User: I'd like to understand the surface this binder covers and what suits it. The target is a DUF4364 domain-containing protein from Peptoniphilus, and the binder is a 67-residue minibinder.
Target sequence: METLNISELAQNKLILLFIIKGADNLFTEEELTSFILEREILNFFLFKQYISELLESNFIIFDSKNNYHITEDGKNALELFIENIPVEIKDKIIPSIMLFKRNKTSEKSVLSSYYKDEFERFFVNLTLKESENDILNLTLEVPNEDYAKSICENFKNNPDDFYLNIINYFD
Starting binder sequence: MSEERKEEILKELEELAEEFKKKAGKSDEKVKAAAIIFFKLILADILRDFSPEEAEEIYEKIQKALQ

Predicted starting complex, target first:
Amino acid sequence: METLNISELAQNKLILLFIIKGADNLFTEEELTSFILEREILNFFLFKQYISELLESNFIIFDSKNNYHITEDGKNALELFIENIPVEIKDKIIPSIMLFKRNKTSEKSVLSSYYKDEFERFFVNLTLKESENDILNLTLEVPNEDYAKSICENFKNNPDDFYLNIINYFD
Amino acid sequence: MSEERKEEILKELEELAEEFKKKAGKSDEKVKAAAIIFFKLILADILRDFSPEEAEEIYEKIQKALQ
Repeated sequence: METLNISELAQNKLILLFIIKGADNLFTEEELTSFILEREILNFFLFKQYISELLESNFIIFDSKNNYHITEDGKNALELFIENIPVEIKDKIIPSIMLFKRNKTSEKSVLSSYYKDEFERFFVNLTLKESENDILNLTLEVPNEDYAKSICENFKNNPDDFYLNIINYFD
Repeated sequence: MSEERKEEILKELEELAEEFKKKAGKSDEKVKAAAIIFFKLILADILRDFSPEEAEEIYEKIQKALQ
């Protein structure tokens, strides 16, 4: 087995910090492992070695929810050397990070409800948040309670598709 | 490990140390401290492949480059 060159070794540690920070510290151990291996960013042995080193050096920690967190030291190192990660690699990884965040937060920040007003009209409220930011906040009048229930359930089950369909409709 | 590969590794370390020094010298003390710890982490990984004597020599050369 050939020894990794220094430039690649440094990049791989920075890439791990980039991914953990970019995902807003939402990765559990299992999720980060799957993310790295499915995309073939590192093999399992190297991934475990580098994560252990980052933990020992206090560049990352585990929080009480079993999530990886980048520390201030980790952010400072990453910020200083972010340009040492090739743009091609960042561009390849960013869409995957954004998808992970949306999937992770959509289960947590998807709100749907309906109500009947004093005139017997039904309305749905649909809210999609990422972290603490509203991505979609929509109120619609619907024909009846059955429609309201169906729309709320469909939104809960497929919030990203709903959002993208709205965006794409006006493309 | 061949002497050619050792020299290549040392050259890359010196280049990385120079880049590190250049960027860290423009940063506040907290960023400098984090960057030094990060560089030492990289250095420790690389020095595992060297004899203790070679590792100490390389470490001292690179510490001078970081000043």
What does the binder sit on?

Reply: It covers a mostly greasy groove with charged edges. On the target, I6, L9, A10 and L14 form one oily stretch, F59 lies in the middle, and A77, L80 and F81 form another. Around them are the target's K13, E53, D73, E79 and N84. The binder lays two helices here. Helix 1 brings E12, L13, E19, F20 and K23; helix 2 brings V31, A34, A35, I37, F38, L41, I42, D45, I46 and R48. Everything we discuss, structures and outcomes alike, is computed; no assay has tested any of it. Each round changes the best design so far, which I'll call the baseline.

User: Round 1 is E12→M/A34→H. What happens?

Reply: In the baseline, E12 on helix 1 lies against the target's I6, and A34 on helix 2 touches D73. The pair is predicted to be strongly damaging, so the baseline stays. The model places neither new side chain clearly, so the contacts don't explain the result. Histidine is much larger than alanine, and crowding near D73 is one possible reason, but the two mutations can't be separated.

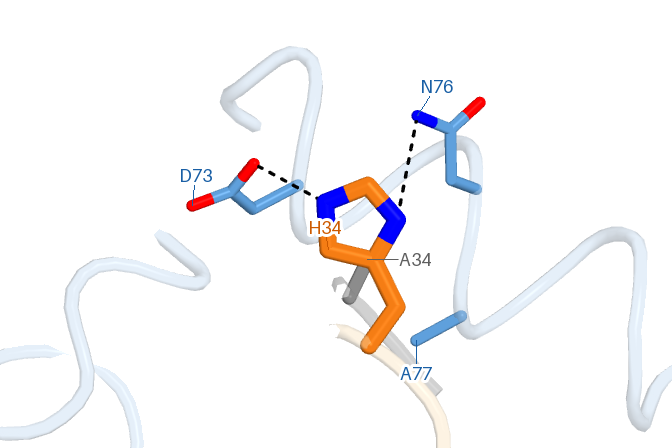
Close-up of A34→H near target residues D73, N76 and A77, with the old side chain in gray, the new one in orange and the target in blue. Each close-up shows one of several predicted models, with close polar atoms joined by dashes; the text goes by what most predictions agree on, which may be fewer bonds.

User: Round 2 trims one side chain and enlarges another: A24→T/I42→V. How does that fare?

Reply: A24, late in helix 1, only grazes the target's L80. I42 on helix 2 fills space against A10 and K13. Predicted binding is reduced, and neither mutation is kept. Neither replacement has a clear predicted position. Valine is smaller than isoleucine, so lost greasy contact at 42 may contribute, though A24→T could equally be involved.

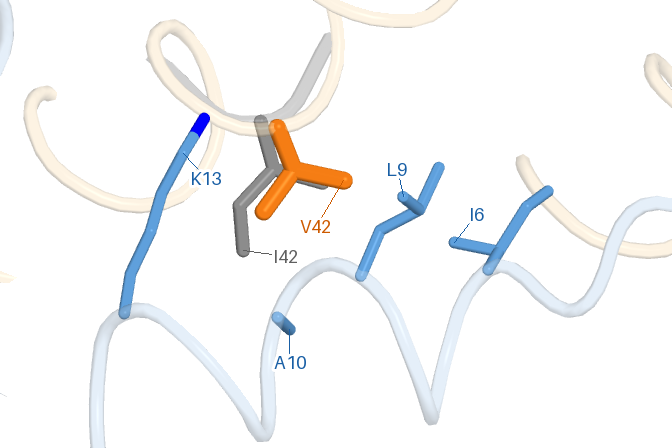
Close-up of I42→V with target residues I6, L9, A10 and K13.

User: In round 3, the mutations are I9→M/A35→Y. What do the old residues do, and does the swap help?

Reply: I9 on helix 1 just reaches the target's I6, while A35 on helix 2 sits against F81. The double mutant is expected to be a much weaker binder, and the baseline is unchanged. Again the new side chains can't be placed with any certainty. Tyrosine is far bulkier than alanine, so a clash of sizes near F81 is plausible, but it remains a guess while I9→M is also present.

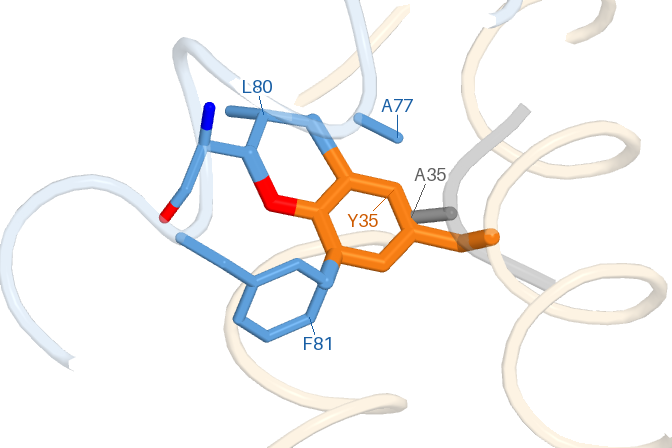
Close-up of A35→Y beside target residues A77, L80 and F81.

User: Round 4 stays on helix 1 with E19→N/F20→Y. What is at stake there?

Reply: E19 hydrogen-bonds to the target's N84, and F20 lies on F81. This pair comes out behind in the prediction, so both mutations are dropped. Y20 still covers F81 and adds L80, but N19 has no lasting contact. The binder's K23 also shifts: it gives up F81 and its hydrogen bond to N84 for the backbone of L80 and a salt bridge with E83. Losing both hydrogen bonds to N84 may be the cost, although the round doesn't show which mutation is responsible.

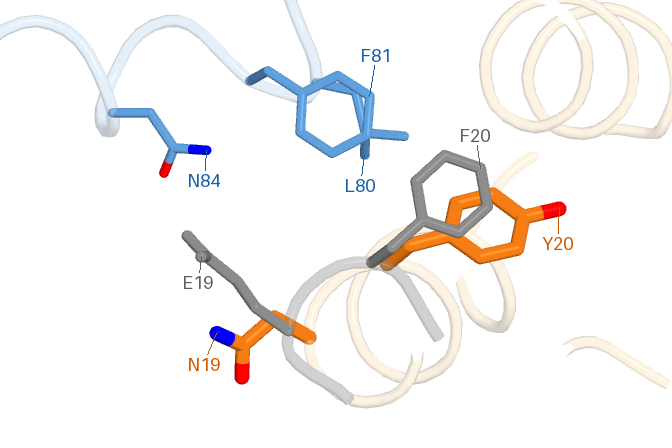
Close-up of E19→N and F20→Y with target residues L80, F81 and N84.

User: Round 5 is A35→T/D45→H. What does D45 contribute?

Reply: D45 on helix 2 touches the target's L9 and forms a salt bridge with K13, though it also sits near E53, which has the same charge. A35 is the small residue against F81. Together the mutations are predicted to impair binding badly, and the baseline holds. Neither new residue is modelled clearly. Histidine lacks aspartate's negative charge, so a lost attraction to K13 is a reasonable suspicion, but A35→T may share the blame.

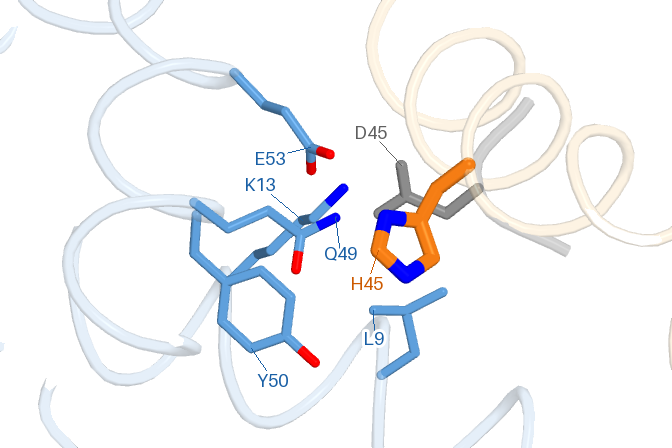
Close-up of D45→H with target residues L9, K13, Q49, Y50 and E53.

User: For round 6, take E12→Y/F38→V. Is F38 an important contact?

Reply: It is one of the broadest: from helix 2 it meets the target's K13, L14, F59 and A77. E12 touches only I6. The prediction drops sharply with this pair, and neither mutation is carried forward. Both new side chains lack a dependable position. Valine is much smaller than phenylalanine and probably fills less of the greasy pocket, but E12→Y prevents a clean verdict.

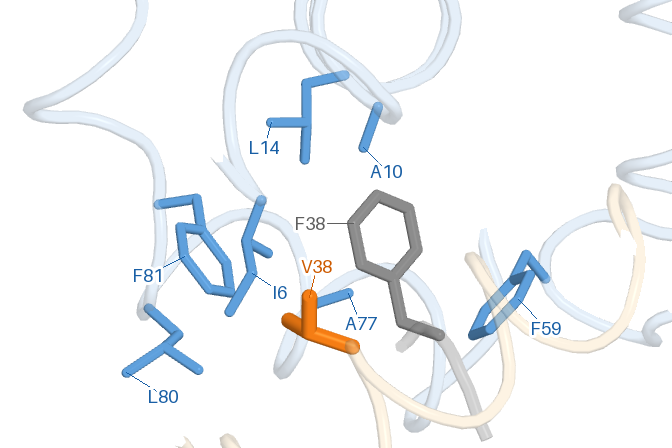
Close-up of F38→V with target residues I6, A10, L14, F59, A77, L80 and F81.

User: Round 7 makes four mutations at once: L16→P/V31→I/I37→V/D45→G. What were those residues doing?

Reply: L16 on helix 1 brushes the target's I6. On helix 2, V31 rests against N76 and L80, I37 against F59, and D45 touches L9 and pairs with K13. The combination is predicted to be severely damaging, leaving the baseline alone. None of the four is placed clearly. Proline tends to disrupt helices, and glycine can't replace aspartate's charge, so either could hurt. The round can't divide the loss among them.

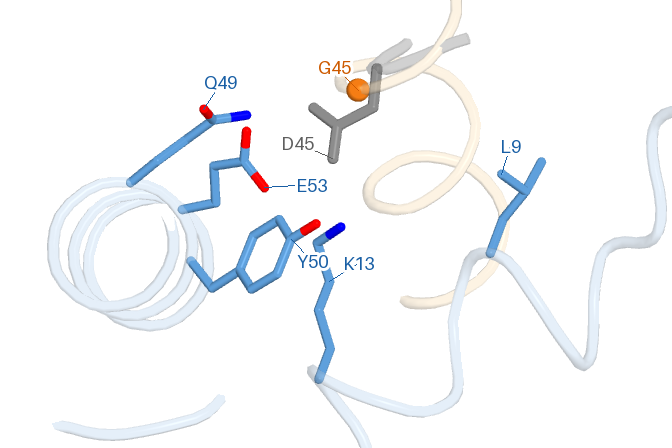
Close-up of D45→G with target residues L9, K13, Q49, Y50 and E53.

User: Round 8 is a single mutation, I37→K. Does a charge belong there?

Reply: I37 sits on helix 2 against the target's F59. Predicted binding is improved, and K37 joins the baseline. The lysine still lies along F59, and it also touches D73, forms a salt bridge with it and hydrogen-bonds to the backbone of S57. The likely reason is that its positive charge suits the acidic D73 while its long chain keeps the greasy contact.

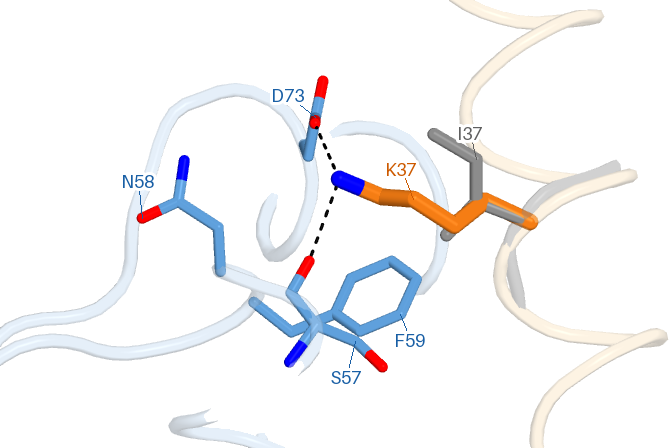
Close-up of I37→K with target residues S57, N58, F59 and D73.

User: Now round 9, on top of K37: F20→T/A35→G. Both side chains get smaller near F81. What follows?

Reply: Both old residues sit against the target's F81, one from each helix. The pair is predicted to be advantageous, and both mutations are kept. T20 still touches F81, while G35 only skims A77, L80 and F81. Elsewhere, E12 gains a hydrogen bond to the backbone of I6, A34 reaches N76 and A77, and K23 leaves F81. Less crowding around F81 could explain the gain, but the two mutations aren't tested apart.

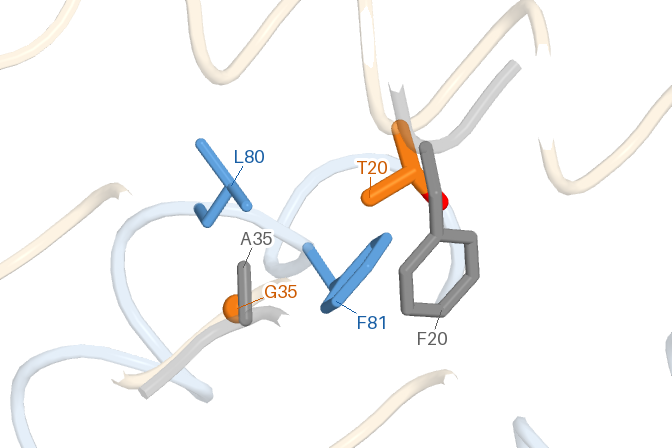
Close-up of F20→T and A35→G with target residues L80 and F81.

User: Round 10 returns to position 37 with K37→F. Would an aromatic ring do better?

Reply: K37 now touches the target's S57 and F59, hydrogen-bonds to the backbone of S57 and pairs with D73. The phenylalanine is expected to be a weaker binder, so K37 stays. F37 keeps S57 and F59 but has neither the hydrogen bond nor the salt bridge. V31 picks up E79, and I42 loses K13. As this mutation stands alone, it suggests that lysine's polar contacts are worth more here than a ring.

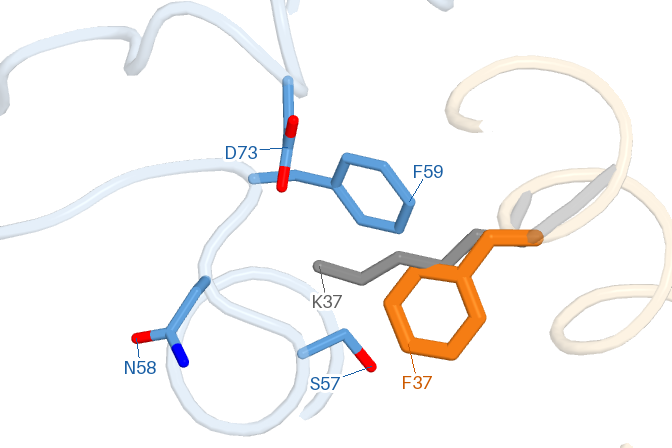
Close-up of K37→F with target residues S57, N58, F59 and D73.

User: Round 11 is I9→V, a small trim on helix 1. Does it matter?

Reply: I9 has only a slight contact with the target's I6. Predicted binding is about the same, and the baseline keeps I9. V9 has the same slight contact. A residue at the edge of the interface, swapped for a similar greasy one, probably has little to change.

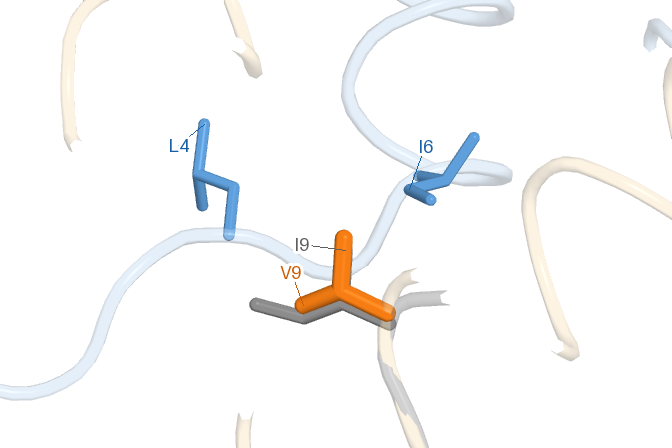
Close-up of I9→V with target residues L4 and I6.

User: In round 12 a large ring goes in alone: A34→Y. Is there room?

Reply: A34 on helix 2 now touches the target's D73, N76 and A77. Tyrosine is predicted to be highly damaging there, and A34 remains. The model gives no trustworthy position for Y34, so the contacts themselves don't show the fault. The plain inference is size: tyrosine is much bulkier than the alanine that fits against these three residues.

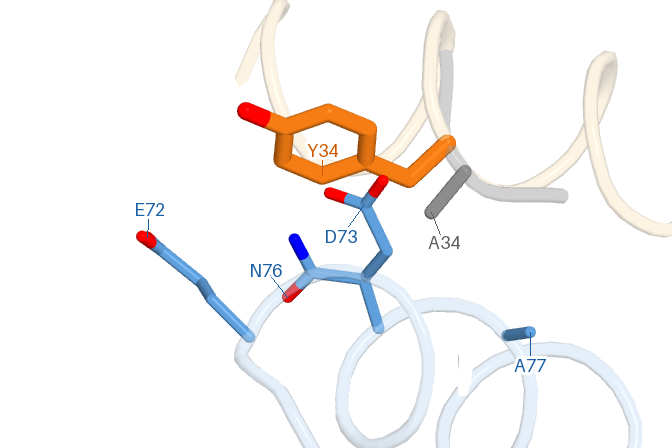
Close-up of A34→Y with target residues E72, D73, N76 and A77.

User: Round 13 tests F38→I by itself. Can another greasy residue stand in?

Reply: F38 currently spans the target's K13, L14, F59, A77 and F81. Isoleucine comes out behind in the prediction, and F38 is retained. I38 keeps F59, A77 and F81 but no longer reaches K13 or L14. It is greasy too, so the likely shortfall is its smaller size and missing ring.

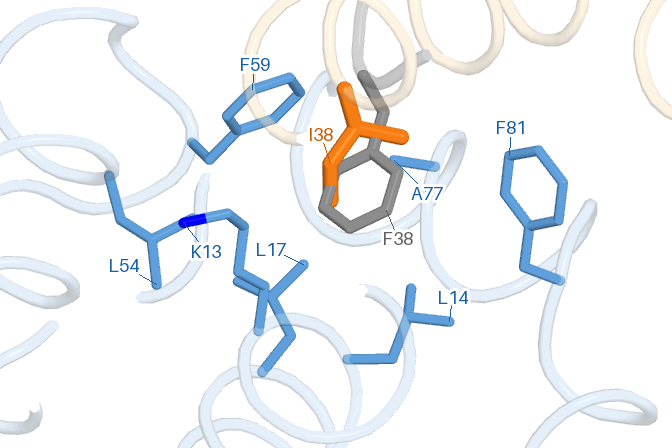
Close-up of F38→I with target residues K13, L14, L17, L54, F59, A77 and F81.

User: Round 14 is L41→H/R48→E. The second seems to reverse a charge. What is the result?

Reply: L41 on helix 2 lies on the target's E53 and F59, and R48 forms a salt bridge with E53. Despite that, the pair is predicted to improve binding, and both mutations enter the baseline. H41 hydrogen-bonds to K13 and S57 while touching both, along with E53 and F59. E48 now sits near E53 with the same charge, which looks unfavorable. Nearby, V31 gains E79, F38 gains A10, K37 leaves S57 and I42 leaves K13. H41's polar contacts may outweigh the lost salt bridge, but nothing isolates them.

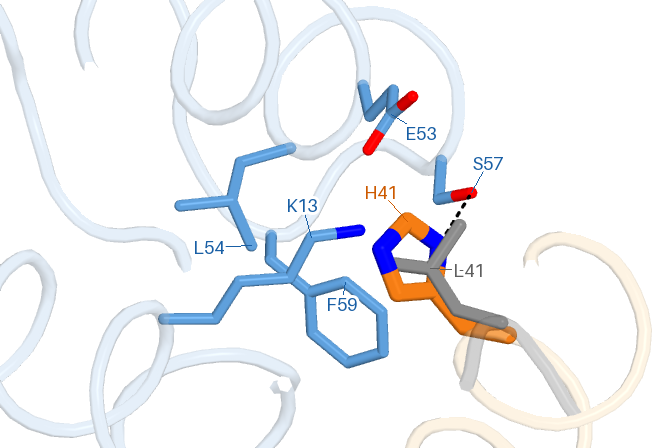
Close-up of L41→H with target residues K13, E53, L54, S57 and F59.

User: For round 15, try S2→R/E12→Q. Does E12 need its charge?

Reply: S2, in the loop before helix 1, has no lasting target contact. E12 touches the target's I6 and hydrogen-bonds to its backbone. The prediction barely moves, so the baseline stands. R2 still finds no lasting partner, while Q12 keeps I6 and adds a hydrogen bond to the backbone of L4. Glutamine is polar and close to glutamate in size, which probably makes it an easy substitute.

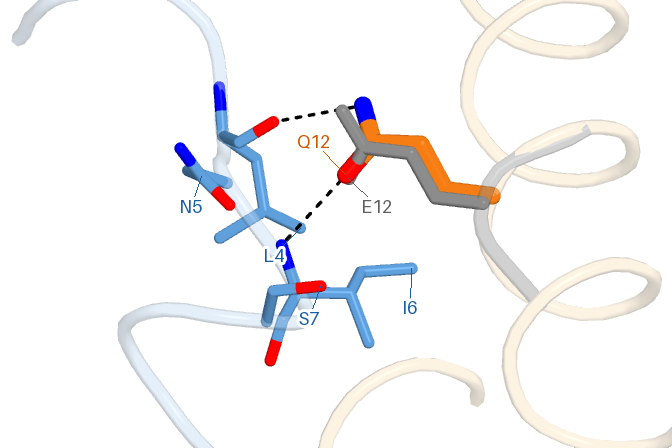
Close-up of E12→Q with target residues L4, N5, I6 and S7.

User: Round 16 puts E12→K/F38→Q into the baseline. What do you expect from a polar residue at 38?

Reply: F38 now covers the target's A10, K13, L14, F59, A77 and F81, and E12 still holds I6. The double mutant is predicted to be a far weaker binder, and both mutations are rejected. Neither new side chain has a clear place. Polar glutamine is a poor match for so greasy a pocket, which may be the main problem, though E12→K also reverses a charge.

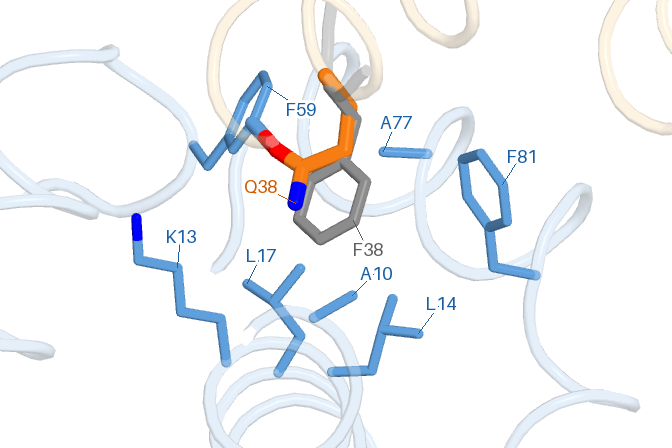
Close-up of F38→Q with target residues A10, K13, L14, L17, F59, A77 and F81.

User: Round 17 combines K23→L/A34→G/D45→E/I46→V. What do the old residues hold, and what is the verdict?

Reply: K23 touches the target's L80 and hydrogen-bonds to N84. A34 meets D73, N76 and A77, D45 pairs with K13 near E53, and I46 covers I6 and L9. The set comes out ahead in the prediction, and all four mutations are carried forward. L23 lies on L80 and F81, G34 only skims its neighbors, E45 keeps the K13 salt bridge and touches E53, and V46 keeps I6 alone. The backbone of K30 gains a hydrogen bond to N76, while V31 loses N76. Greasy L23 suits L80 and F81, a plausible benefit, but the credit can't be assigned.

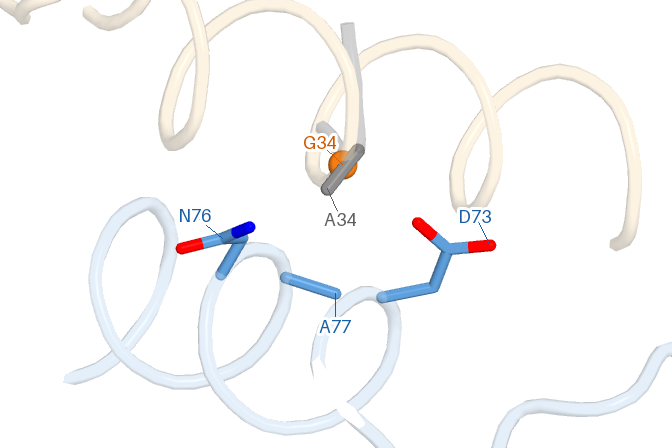
Close-up of A34→G with target residues D73, N76 and A77.

User: Round 18 also has four: E12→Y/K30→L/V31→I/E45→M. How do they do?

Reply: E12 holds the target's I6 and its backbone, K30 bonds to N76 through its own backbone, V31 sits on E79 and L80, and E45 pairs with K13. Predicted binding is reduced, so none is adopted. L30 and I31 keep the old contacts. Y12 touches I6 and S7 without the hydrogen bond, M45 keeps E53 but not the salt bridge, and L13 leaves I6. The lost polar contacts are the likeliest cause, with no way to rank them.

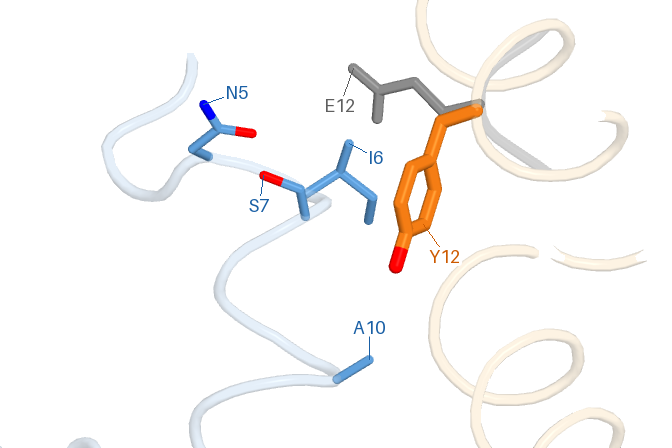
Close-up of E12→Y with target residues N5, I6, S7 and A10.

User: Round 19 is E12→Q alone. Does isolating it change the picture?

Reply: E12 is still against the target's I6, hydrogen-bonded to its backbone. The mutation is predicted to be tolerated, with no real gain or loss, and E12 stays. Q12 keeps both contacts and adds the backbone of L4. That extra bond brings no visible benefit; perhaps a polar side chain of this size matters more here than its charge.

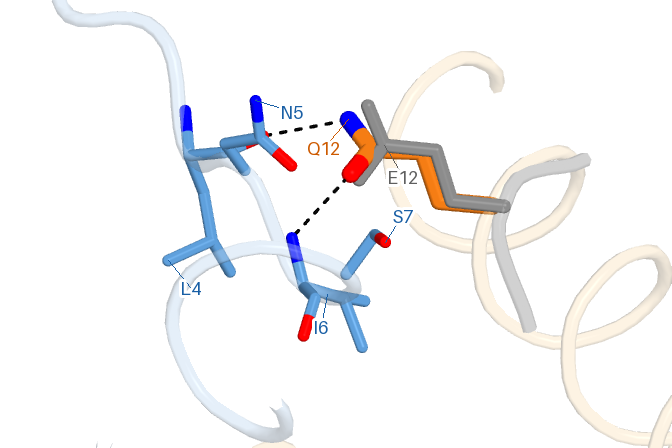
Close-up of E12→Q with target residues L4, N5, I6 and S7.

User: Which design is the overall best, then?

Reply: The baseline set in round 17. It is predicted to be a far stronger binder than the start, and it carries F20→T, K23→L, A34→G, A35→G, I37→K, L41→H, D45→E, I46→V and R48→E.
Final binder sequence: MSEERKEEILKELEELAEETKKLAGKSDEKVKAGGIKFFKHILAEVLEDFSPEEAEEIYEKIQKALQ

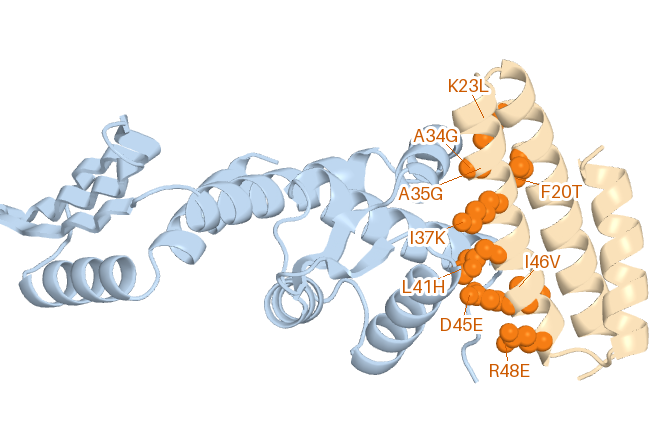
The whole final complex, with the target in pale blue, the binder in pale orange and the side chains that differ from the start as orange spheres.

User: What does this target want from a binder?

Reply: The predictions favor a large aromatic at binder position 38, facing the target's A10, L14, F59, A77 and F81. Isoleucine alone is worse there, and valine and glutamine both appear in pairs that fail badly. They also favor lysine at 37, which lies along F59 and pairs with D73; phenylalanine keeps the greasy contact but does worse.

Where helix 2 passes D73, N76 and A77, position 34 should stay small. Tyrosine alone is strongly damaging, and glycine is accepted within a winning set. Position 35, near F81, seems to follow the same rule, though every test there came with another mutation.

At 45, an acidic residue facing K13 looks wise: glutamate sits in a winning set, while histidine, glycine and methionine all sit in losing ones. At 12, glutamate or glutamine works equally well beside I6. Histidine at 41, leucine at 23 and threonine at 20 belong to improved designs, but their separate value is unproven. So is that of glutamate at 48, whose closeness to E53 remains unexplained.

What to avoid, then, is bulk at 34 and probably 35, a smaller or polar residue at 38, and loss of the positive charge at 37 or, more tentatively, the negative one at 45.